# Designing a minibinder for an Aquimarina DUF4375 protein

The target is a DUF4375 domain-containing protein from Aquimarina, possibly just one domain of it.

Target sequence: MSISDLDQKWFDFTGQYVDKLNQNNGDWSQLTKEEQELAALWRLEMDVHNGGFLQFFTNWGIDCYEHAIRCLKKIGAKKSLDIIRSSFTVIDKYKEDKRLKAYFDLYKLISEDDHTQLDLLDNQYWELPDNIQELTFRVYQVR

Starting binder: MSEAAKELIAEVEKAKRDFRRELRRLSGVTDKEIQRKALEPFLERIEEIGERIDEIDPPKELVLKFEKLFLFINYVLRRLE

A model of the two together, with the target as the first chain:
């Protein structure tokens, strides 16, 4: 299978909101609700396909996760939403650990069993259970 | 900014243009191995640029442009596995 023209257009469309977030020093409050959703969706797709849910959470934390699940729900990506919510329940076990000073500490704190569970969820996500790119364009309009 | 940083920004931008041109050339190709062989050199190329970025104190612009391209190349190659 070839990379479709849709994937390139999707990358460019969502990526402009990541650019806006970066221009605002990572301050999500400078983006509109829809801009937050699209920036977070870009981060989710790029980080999970690169290094899985652990990479996504360690790099971007709970704020990005909340925007991403709002987006997945809005576009109807139900299977993907279920998978990321399962990954969050694994990560959320560590929220009260005093050794967790920053999300990056999760790499050192995650138990071997939890790491294995996250790997299984990564593989489910990589099976592409929803056509996120198509669903994105069905819901979000060019302005 | 330094001349080294300007050169690296230009190399990231050229790698981006070359990568997108190659993706367009492959749009009708369904064989994953043919696609992977054509695109894998871009991963090596962006990794080499990354090593050179690590040798300097890179400006924010260079870091952001590099990150976006690096992640996109990896995304595409993952989908060809």
């Amino acid at each position: 299978m070839s990379i479709s023209d849709l994937d390139q257009k999707w990358f460019d469309f969502t990526g402009q909101y990541v650019d806006k977030l970066n221009q605002n020093n990572g301050d999500w409050s400078q983006l509109t609700k829809e801009e937050q959703e699209l920036a977070a969706l870009w981060r989710l797709e790029m980080d999970v396909h690169n290094g899985g849910f652990l990479q996504f959470f360690t790099n971007w934390g709970i704020d990005c996760y909340e925007h991403a699940i709002r987006c997945l729900k809005k576009i109807g990506a139900k299977k993907s939403l279920d998978i990321i919510r399962s990954s969050f329940t694994v990560i959320d076990k560590y929220k009260e650990d005093k050794r967790l000073k920053a999300y990056f500490d999760l790499y050192k704190l995650i138990s071997e069993d939890d790491h294995t569970q996250l790997d299984l969820l990564d593989n489910q996500y990589w099976e592409l259970p929803d056509n996120i790119q198509e669903l994105t364009f069905r819901v979000y309009q060019v302005r | 900014m330094s001349e080294a940083a300007k050169e690296l920004i230009a190399e990231v931008e050229k790698a981006k243009r070359d990568f997108r041109r190659e993706l367009r050339r492959l749009s009708g190709v369904t064989d994953k191995e043919i696609q992977r062989k054509a695109l894998e050199p871009f991963l090596e190329r962006i990794e080499e640029i990354g090593e050179r970025i690590d040798e300097i104190d890179p400006p924010k612009e260079l870091v952001l442009k590099f990150e976006k391209l690096f992640l996109f190349i990896n995304y595409v190659l993952r989908r060809l596995e």

All the structures and outcomes here are model predictions, with no experimental testing behind them.

## The helix 1 edge

Q: Are R20Q, V29K and Q35R predicted to make this a better binder?

A: No, a far worse one. In the starting design, our reference for now, binder R20 on helix 1 forms a salt bridge with target D12, while V29 and Q35 only graze target S2. The variant has no reliable docked structure. Neutral glutamine cannot form that salt bridge, a plausible cost, though any of the replacements could contribute.

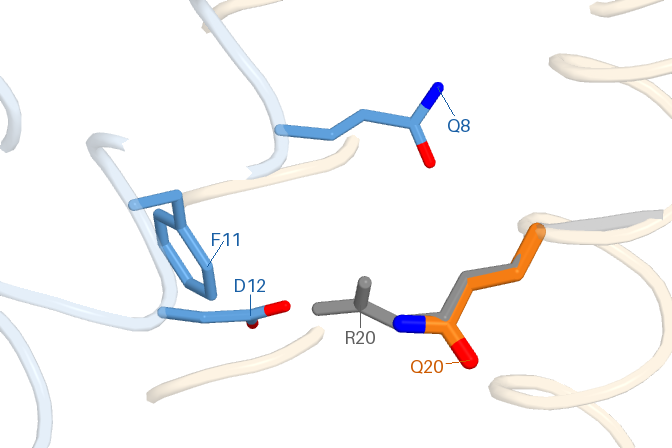
R20Q near target Q8, F11 and D12, overlaid on the reference pose, with the old side chain gray, the new one orange and target residues blue. The close-ups each come from a single predicted structure, whose polar contacts are dashed; some don't hold up in repeat predictions, and the text doesn't count them.

Q: Do R20W, Q35H, R78H and R79H hurt or help predicted binding?

A: They hurt badly, and the model cannot place the binder with confidence. In the reference, R78 on binder helix 3 hydrogen-bonds to the backbone of target H49 and lies against H49 and W126. Binder R79 pairs with target D7 and touches I3 and L128. Histidine is shorter and mostly uncharged, so it probably substitutes poorly, and tryptophan gives up R20's charge too.

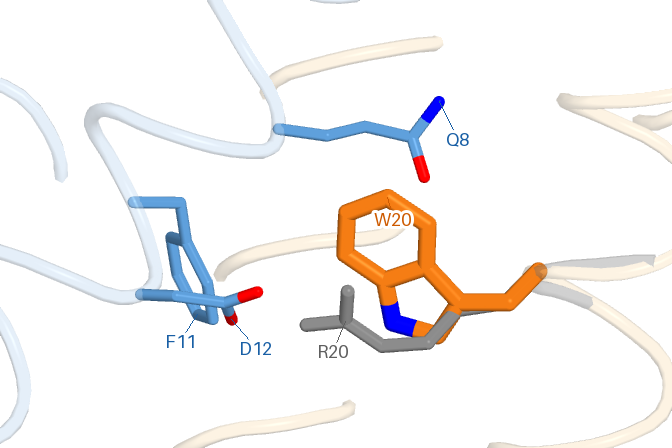
R20W overlaid on the reference pose, near target Q8, F11 and D12.

## Helix 3 and its surroundings

Q: Does F72Y strengthen predicted binding?

A: No, it weakens it. Binder F72, on helix 3, rests against target Q8 and F11. Tyrosine keeps the ring and adds only a hydroxyl, yet the modelled placement becomes uncertain, leaving no new contacts to explain the decline.

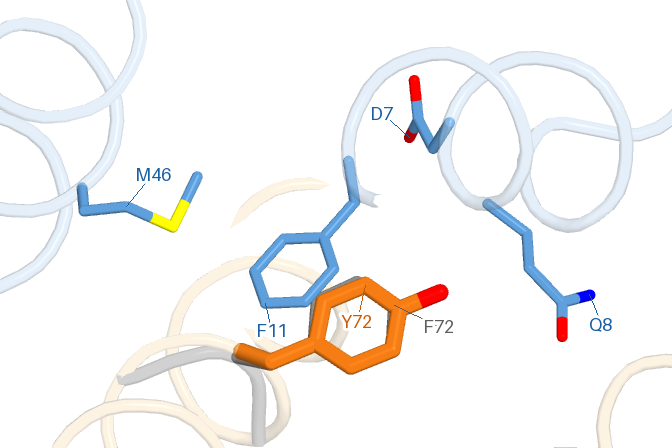
F72Y with target D7, Q8, F11 and M46.

Q: Is complex formation favoured or disfavoured by S27E, F72Y and E81R together?

A: Favoured, the model says. Binder Y72 keeps a ring against target F11 and hydrogen-bonds to the backbone of target Q8. On helix 1, S27 loses its backbone hydrogen bond to target S2, and the new glutamate sits near the like charge of target D5. Position 81 makes no lasting contact before or after. Elsewhere, binder L71 gains a backbone hydrogen bond to target N50, and binder L80 meets target I3.

Since F72Y alone did worse, its effect apparently depends on the accompanying replacements. All three are carried into the new reference.

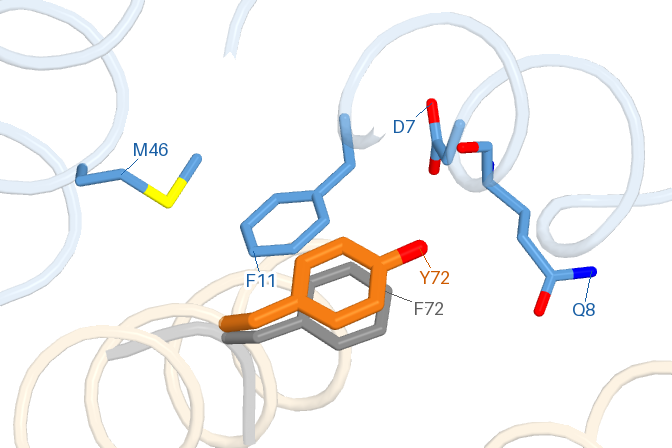
F72Y beside target D7, Q8, F11 and M46.

Q: Should we expect a better binder from L71I?

A: No, a worse one. Binder L71, in the middle of helix 3, nestles against target W42, M46 and N50. Isoleucine keeps W42 and M46 but loses N50, backbone hydrogen bond included. The binder's R79 also loses a hydrogen bond to target Q133, and its L80 leaves target I3, although the like-charge encounter at E27 disappears. Isoleucine branches closer to the backbone than leucine, which may fit this surface less well.

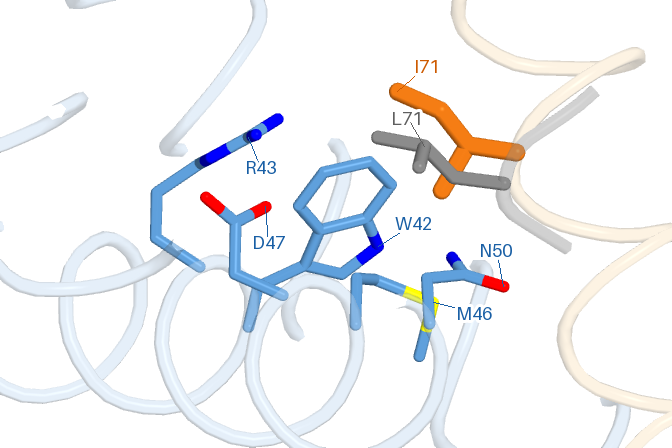
L71I among target W42, R43, M46, D47 and N50.

Q: Are L23K, R24K, A38K and Y75F expected to hurt or help binding?

A: They help. On binder helix 1, L23 lay against target S4 and Q8, whereas K23 hydrogen-bonds to S4, including its backbone. Binder R24 only brushed Q8, but K24 forms a salt bridge with target D5. Lysines plausibly suit this polar, acidic stretch. Position 38 has no steady contact either way.

On helix 3, F75 gives up tyrosine's hydrogen bond to target Q133 but stays against target E45, M46 and H49. Binder K60 gains a hydrogen bond to the backbone of target N22, while binder V76 and L80 leave target I3. The credit cannot be divided, and all four replacements join the reference.

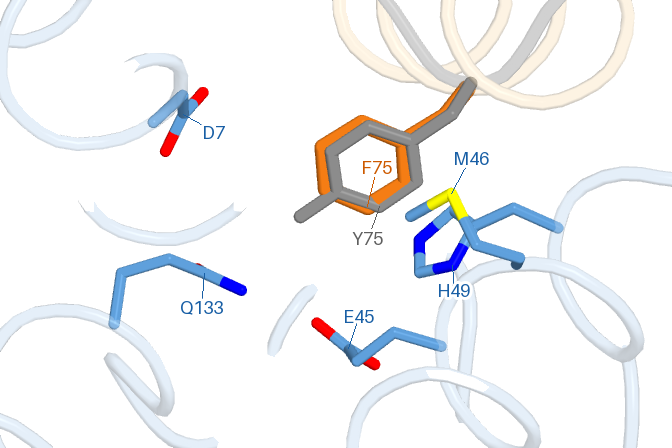
Y75F with target D7, E45, M46, H49 and Q133.

Q: Does Y72I strengthen binding in the model?

A: No, binding gets much weaker. Binder Y72 lay against target Q8 and F11, and with isoleucine no dependable arrangement emerges. A smaller, branched side chain probably cannot cover the surface that a flat ring does.

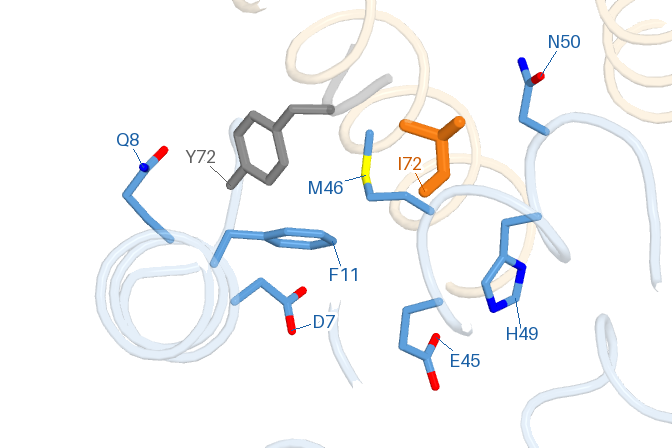
Y72I near target D7, Q8, F11, M46 and H49.

## The margins of the interface

Q: Is the predicted complex favoured or disfavoured by R21E?

A: Favoured. Position 21, on binder helix 1, has no persistent target contact as either arginine or glutamate. Nearby, binder K23 gains a hydrogen bond to target Q8. The charge reversal may act indirectly within the binder, but the contacts do not establish a cause. R21E is carried forward.

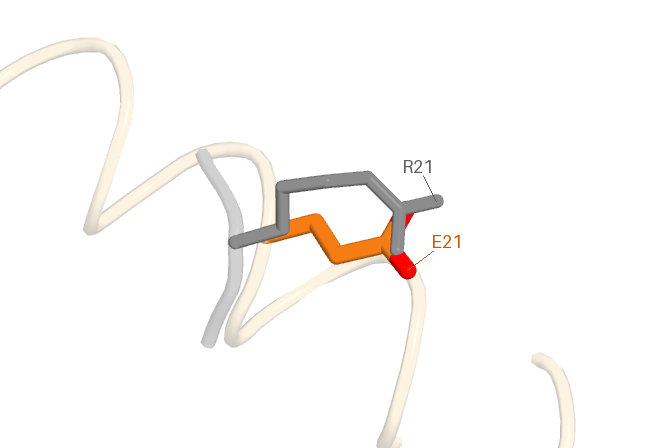
R21E, with no target residue close enough to be drawn.

Q: Does R78W give a better binder, by prediction?

A: No, a far worse one. Tryptophan still lies against target H49 and W126, but arginine's hydrogen bond to the H49 backbone is gone, and binder R79 loses its contact with H49. This site seems to need a long, flexible hydrogen-bond donor more than a large ring.

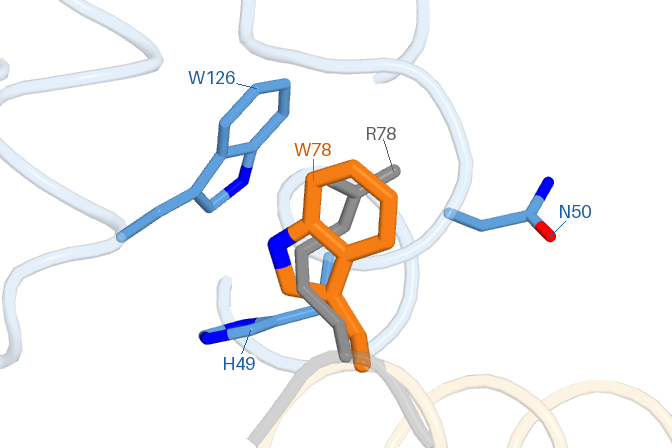
R78W beside target H49, N50 and W126.

## Across the binder's helices

Q: Do Q35K, E67T and L71I hurt or help modelled binding?

A: They hurt greatly, leaving the binder's position unresolved. Binder Q35, on helix 2, had no regular target contact, but E67 on helix 3 formed a salt bridge with target R43, which threonine cannot do. L71I, already unfavourable alone, also alters the side chain facing target W42, M46 and N50. Both helix 3 replacements are reasonable suspects.

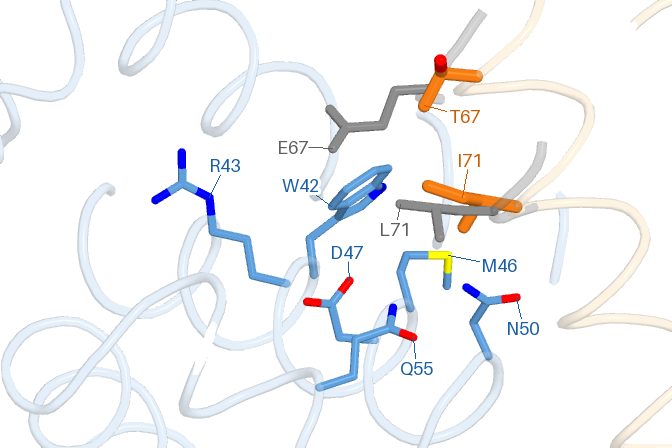
L71I and E67T with target W42, R43, M46, D47, N50 and Q55.

Q: Are R20G, L71F and F75Y predicted to strengthen binding?

A: No, they weaken it sharply. Glycine removes binder R20's contacts with target Q8 and D12. Binder F71 still meets target W42, M46 and N50. Binder Y75 regains the hydrogen bond to target Q133 and keeps M46 and H49, but loses D7 and E45.

Elsewhere, binder Y72 gains a hydrogen bond to target Q8, while binder E67 loses its salt bridge to target R43 and binder R79 leaves target H49. Losing two salt bridges may outweigh the new hydrogen bonds, though no single replacement can be blamed.

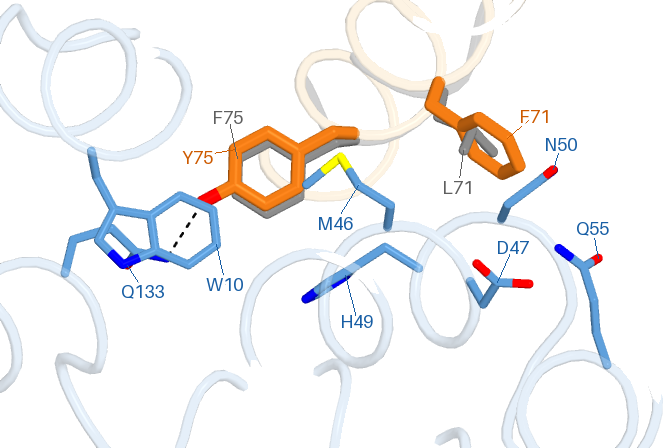
L71F and F75Y near target M46, H49, N50 and Q133.

Q: Does the model favour or disfavour complex formation with E33A?

A: Neither; the outcome is about the same. Position 33, on binder helix 2, has no sustained target contact with either side chain, which probably explains the tolerance. The reference keeps E33.

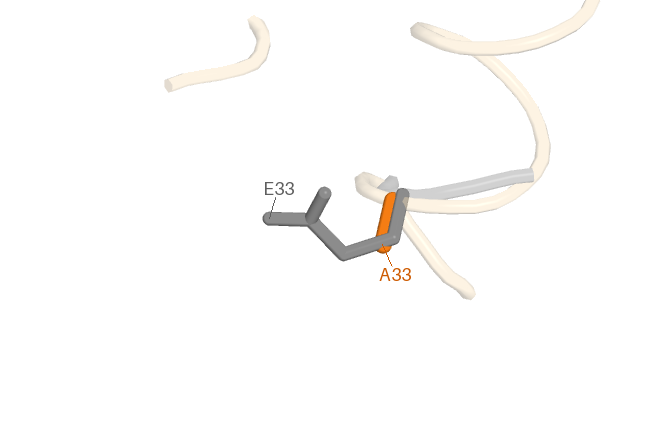
E33A, with no target residue near enough to show.

Q: Do R20H, E67S, F75Y and R79D make for a better binder in the model?

A: No, a worse one, and it docks differently. Binder position 20 trades target Q8 and D12 for a hydrogen bond to the N50 backbone. Position 67 loses its salt bridge to target R43 and only skims I3 and D7. Binder Y75 now lies among target F11, W42, R43, M46 and D47, hydrogen-bonding to D47 and W60.

Binder R79 had paired with target D7, but D79 pairs with target R43 and hydrogen-bonds to N22. Removing three original charge pairs may be what lets the binder shift, and its new contacts apparently fail to compensate.

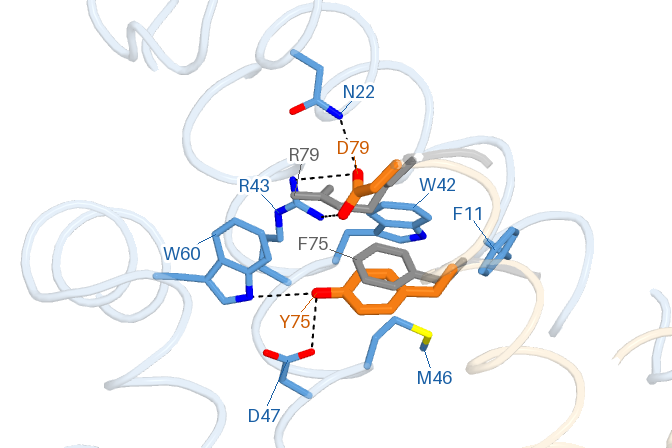
F75Y and R79D with target F11, N22, W42, R43, M46, D47 and W60, the reference binder overlaid on the new pose.

Q: Does L71I alone hurt or help predicted binding on the current reference?

A: It hurts severely. Leucine contacts target W42, M46 and N50, whereas the isoleucine variant has no trustworthy bound structure. A second decline, on a different reference, suggests that shape matters here, since both side chains are hydrophobic and equal in size.

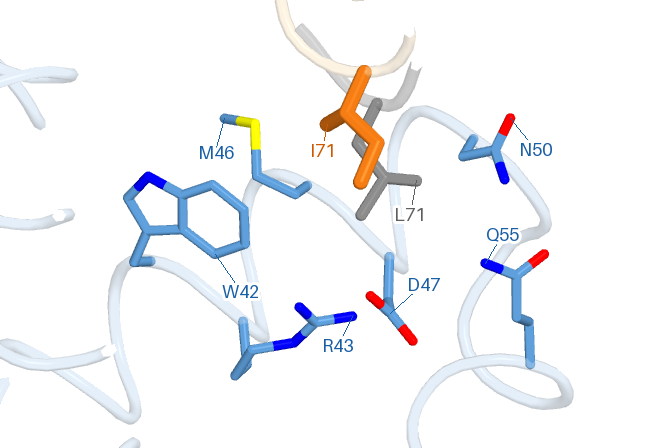
L71I with target W42, R43, M46, D47, N50 and Q55.

## The polar rim

Q: Should R20Y, K23H, E67D and F75K be expected to strengthen binding?

A: No, they weaken it greatly, and the model settles on no convincing complex. In the reference, binder R20 pairs with target D12, binder K23 hydrogen-bonds to target S4 and Q8, and binder E67 pairs with target R43. The replacements remove charge or shorten reach at those positions. F75K also swaps the ring against target D7, E45, M46 and H49 for a flexible, charged chain. Any of these could contribute.

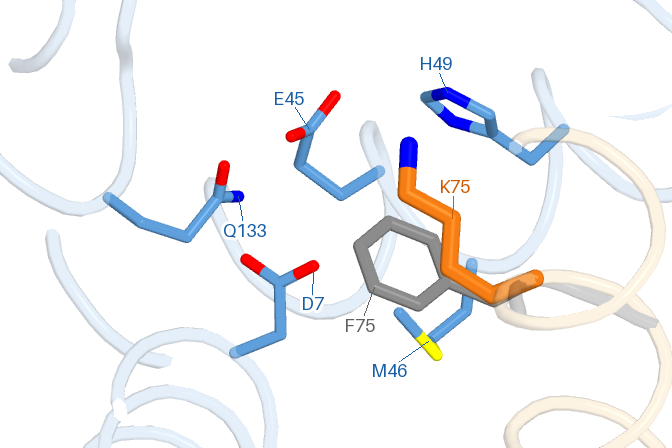
F75K overlaid on the reference pose, near target D7, E45, M46, H49 and Q133.

Q: Is complex formation predicted to be favoured or disfavoured by R20D?

A: Strongly disfavoured. Binder R20 lies along target Q8 and pairs with target D12. Aspartate hardly reaches Q8 and loses the salt bridge, and binder R79 also drops its contact with target H49. A short, negative side chain is likely a poor match for an acidic partner.

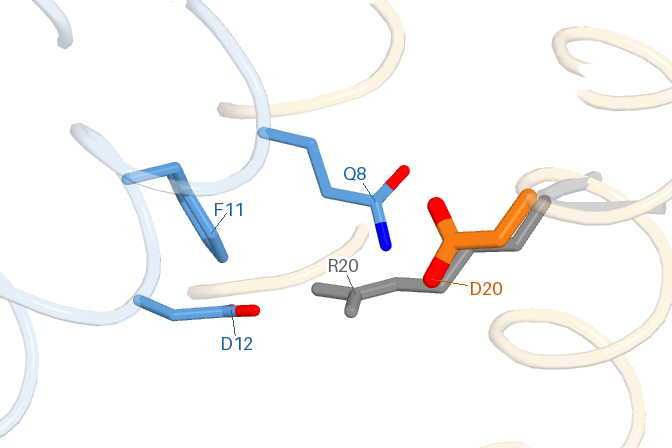
R20D beside target Q8, F11 and D12.

## What this target wants

The best design carries R21E, L23K, R24K, S27E, A38K, F72Y, Y75F and E81R. It is predicted to be far better than the start, with a confidently modelled interface.

Final binder: MSEAAKELIAEVEKAKRDFREEKKRLEGVTDKEIQRKKLEPFLERIEEIGERIDEIDPPKELVLKFEKLFLYINFVLRRLR

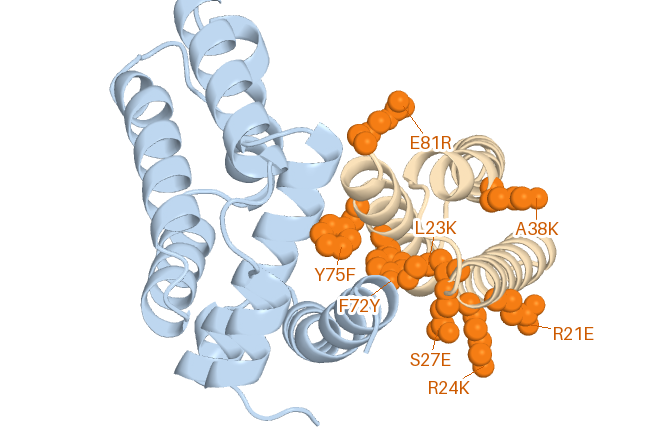
The final complex, with the target pale blue, the binder pale orange and side chains that differ from the start as orange spheres.

The predictions favour a hydrophobic centre on binder helix 3: leucine at 71 against target W42, M46 and N50, an aromatic ring at 72 against target Q8 and F11, and another at 75 against target M46 and H49. Tyrosine at 72 and phenylalanine at 75 each improved the design only alongside other replacements.

Around that centre, they favour long, charged side chains. Binder R20 pairs with target D12, binder E67 with target R43, and binder R79 with target D7, while binder R78 hydrogen-bonds to the target's H49 backbone and binder K23 to target S4 and Q8. Binder K60, L64 and K68, never varied, extend the interface to target N25, N22 and D19 respectively. Off the interface, glutamate is preferred to arginine at binder position 21.

The clearest things to avoid in the binder are isoleucine at 71 or 72, tryptophan at 78 and aspartate at 20, each unfavourable alone. Replacing E67 or R79 also looks risky, although that evidence comes only from combined replacements.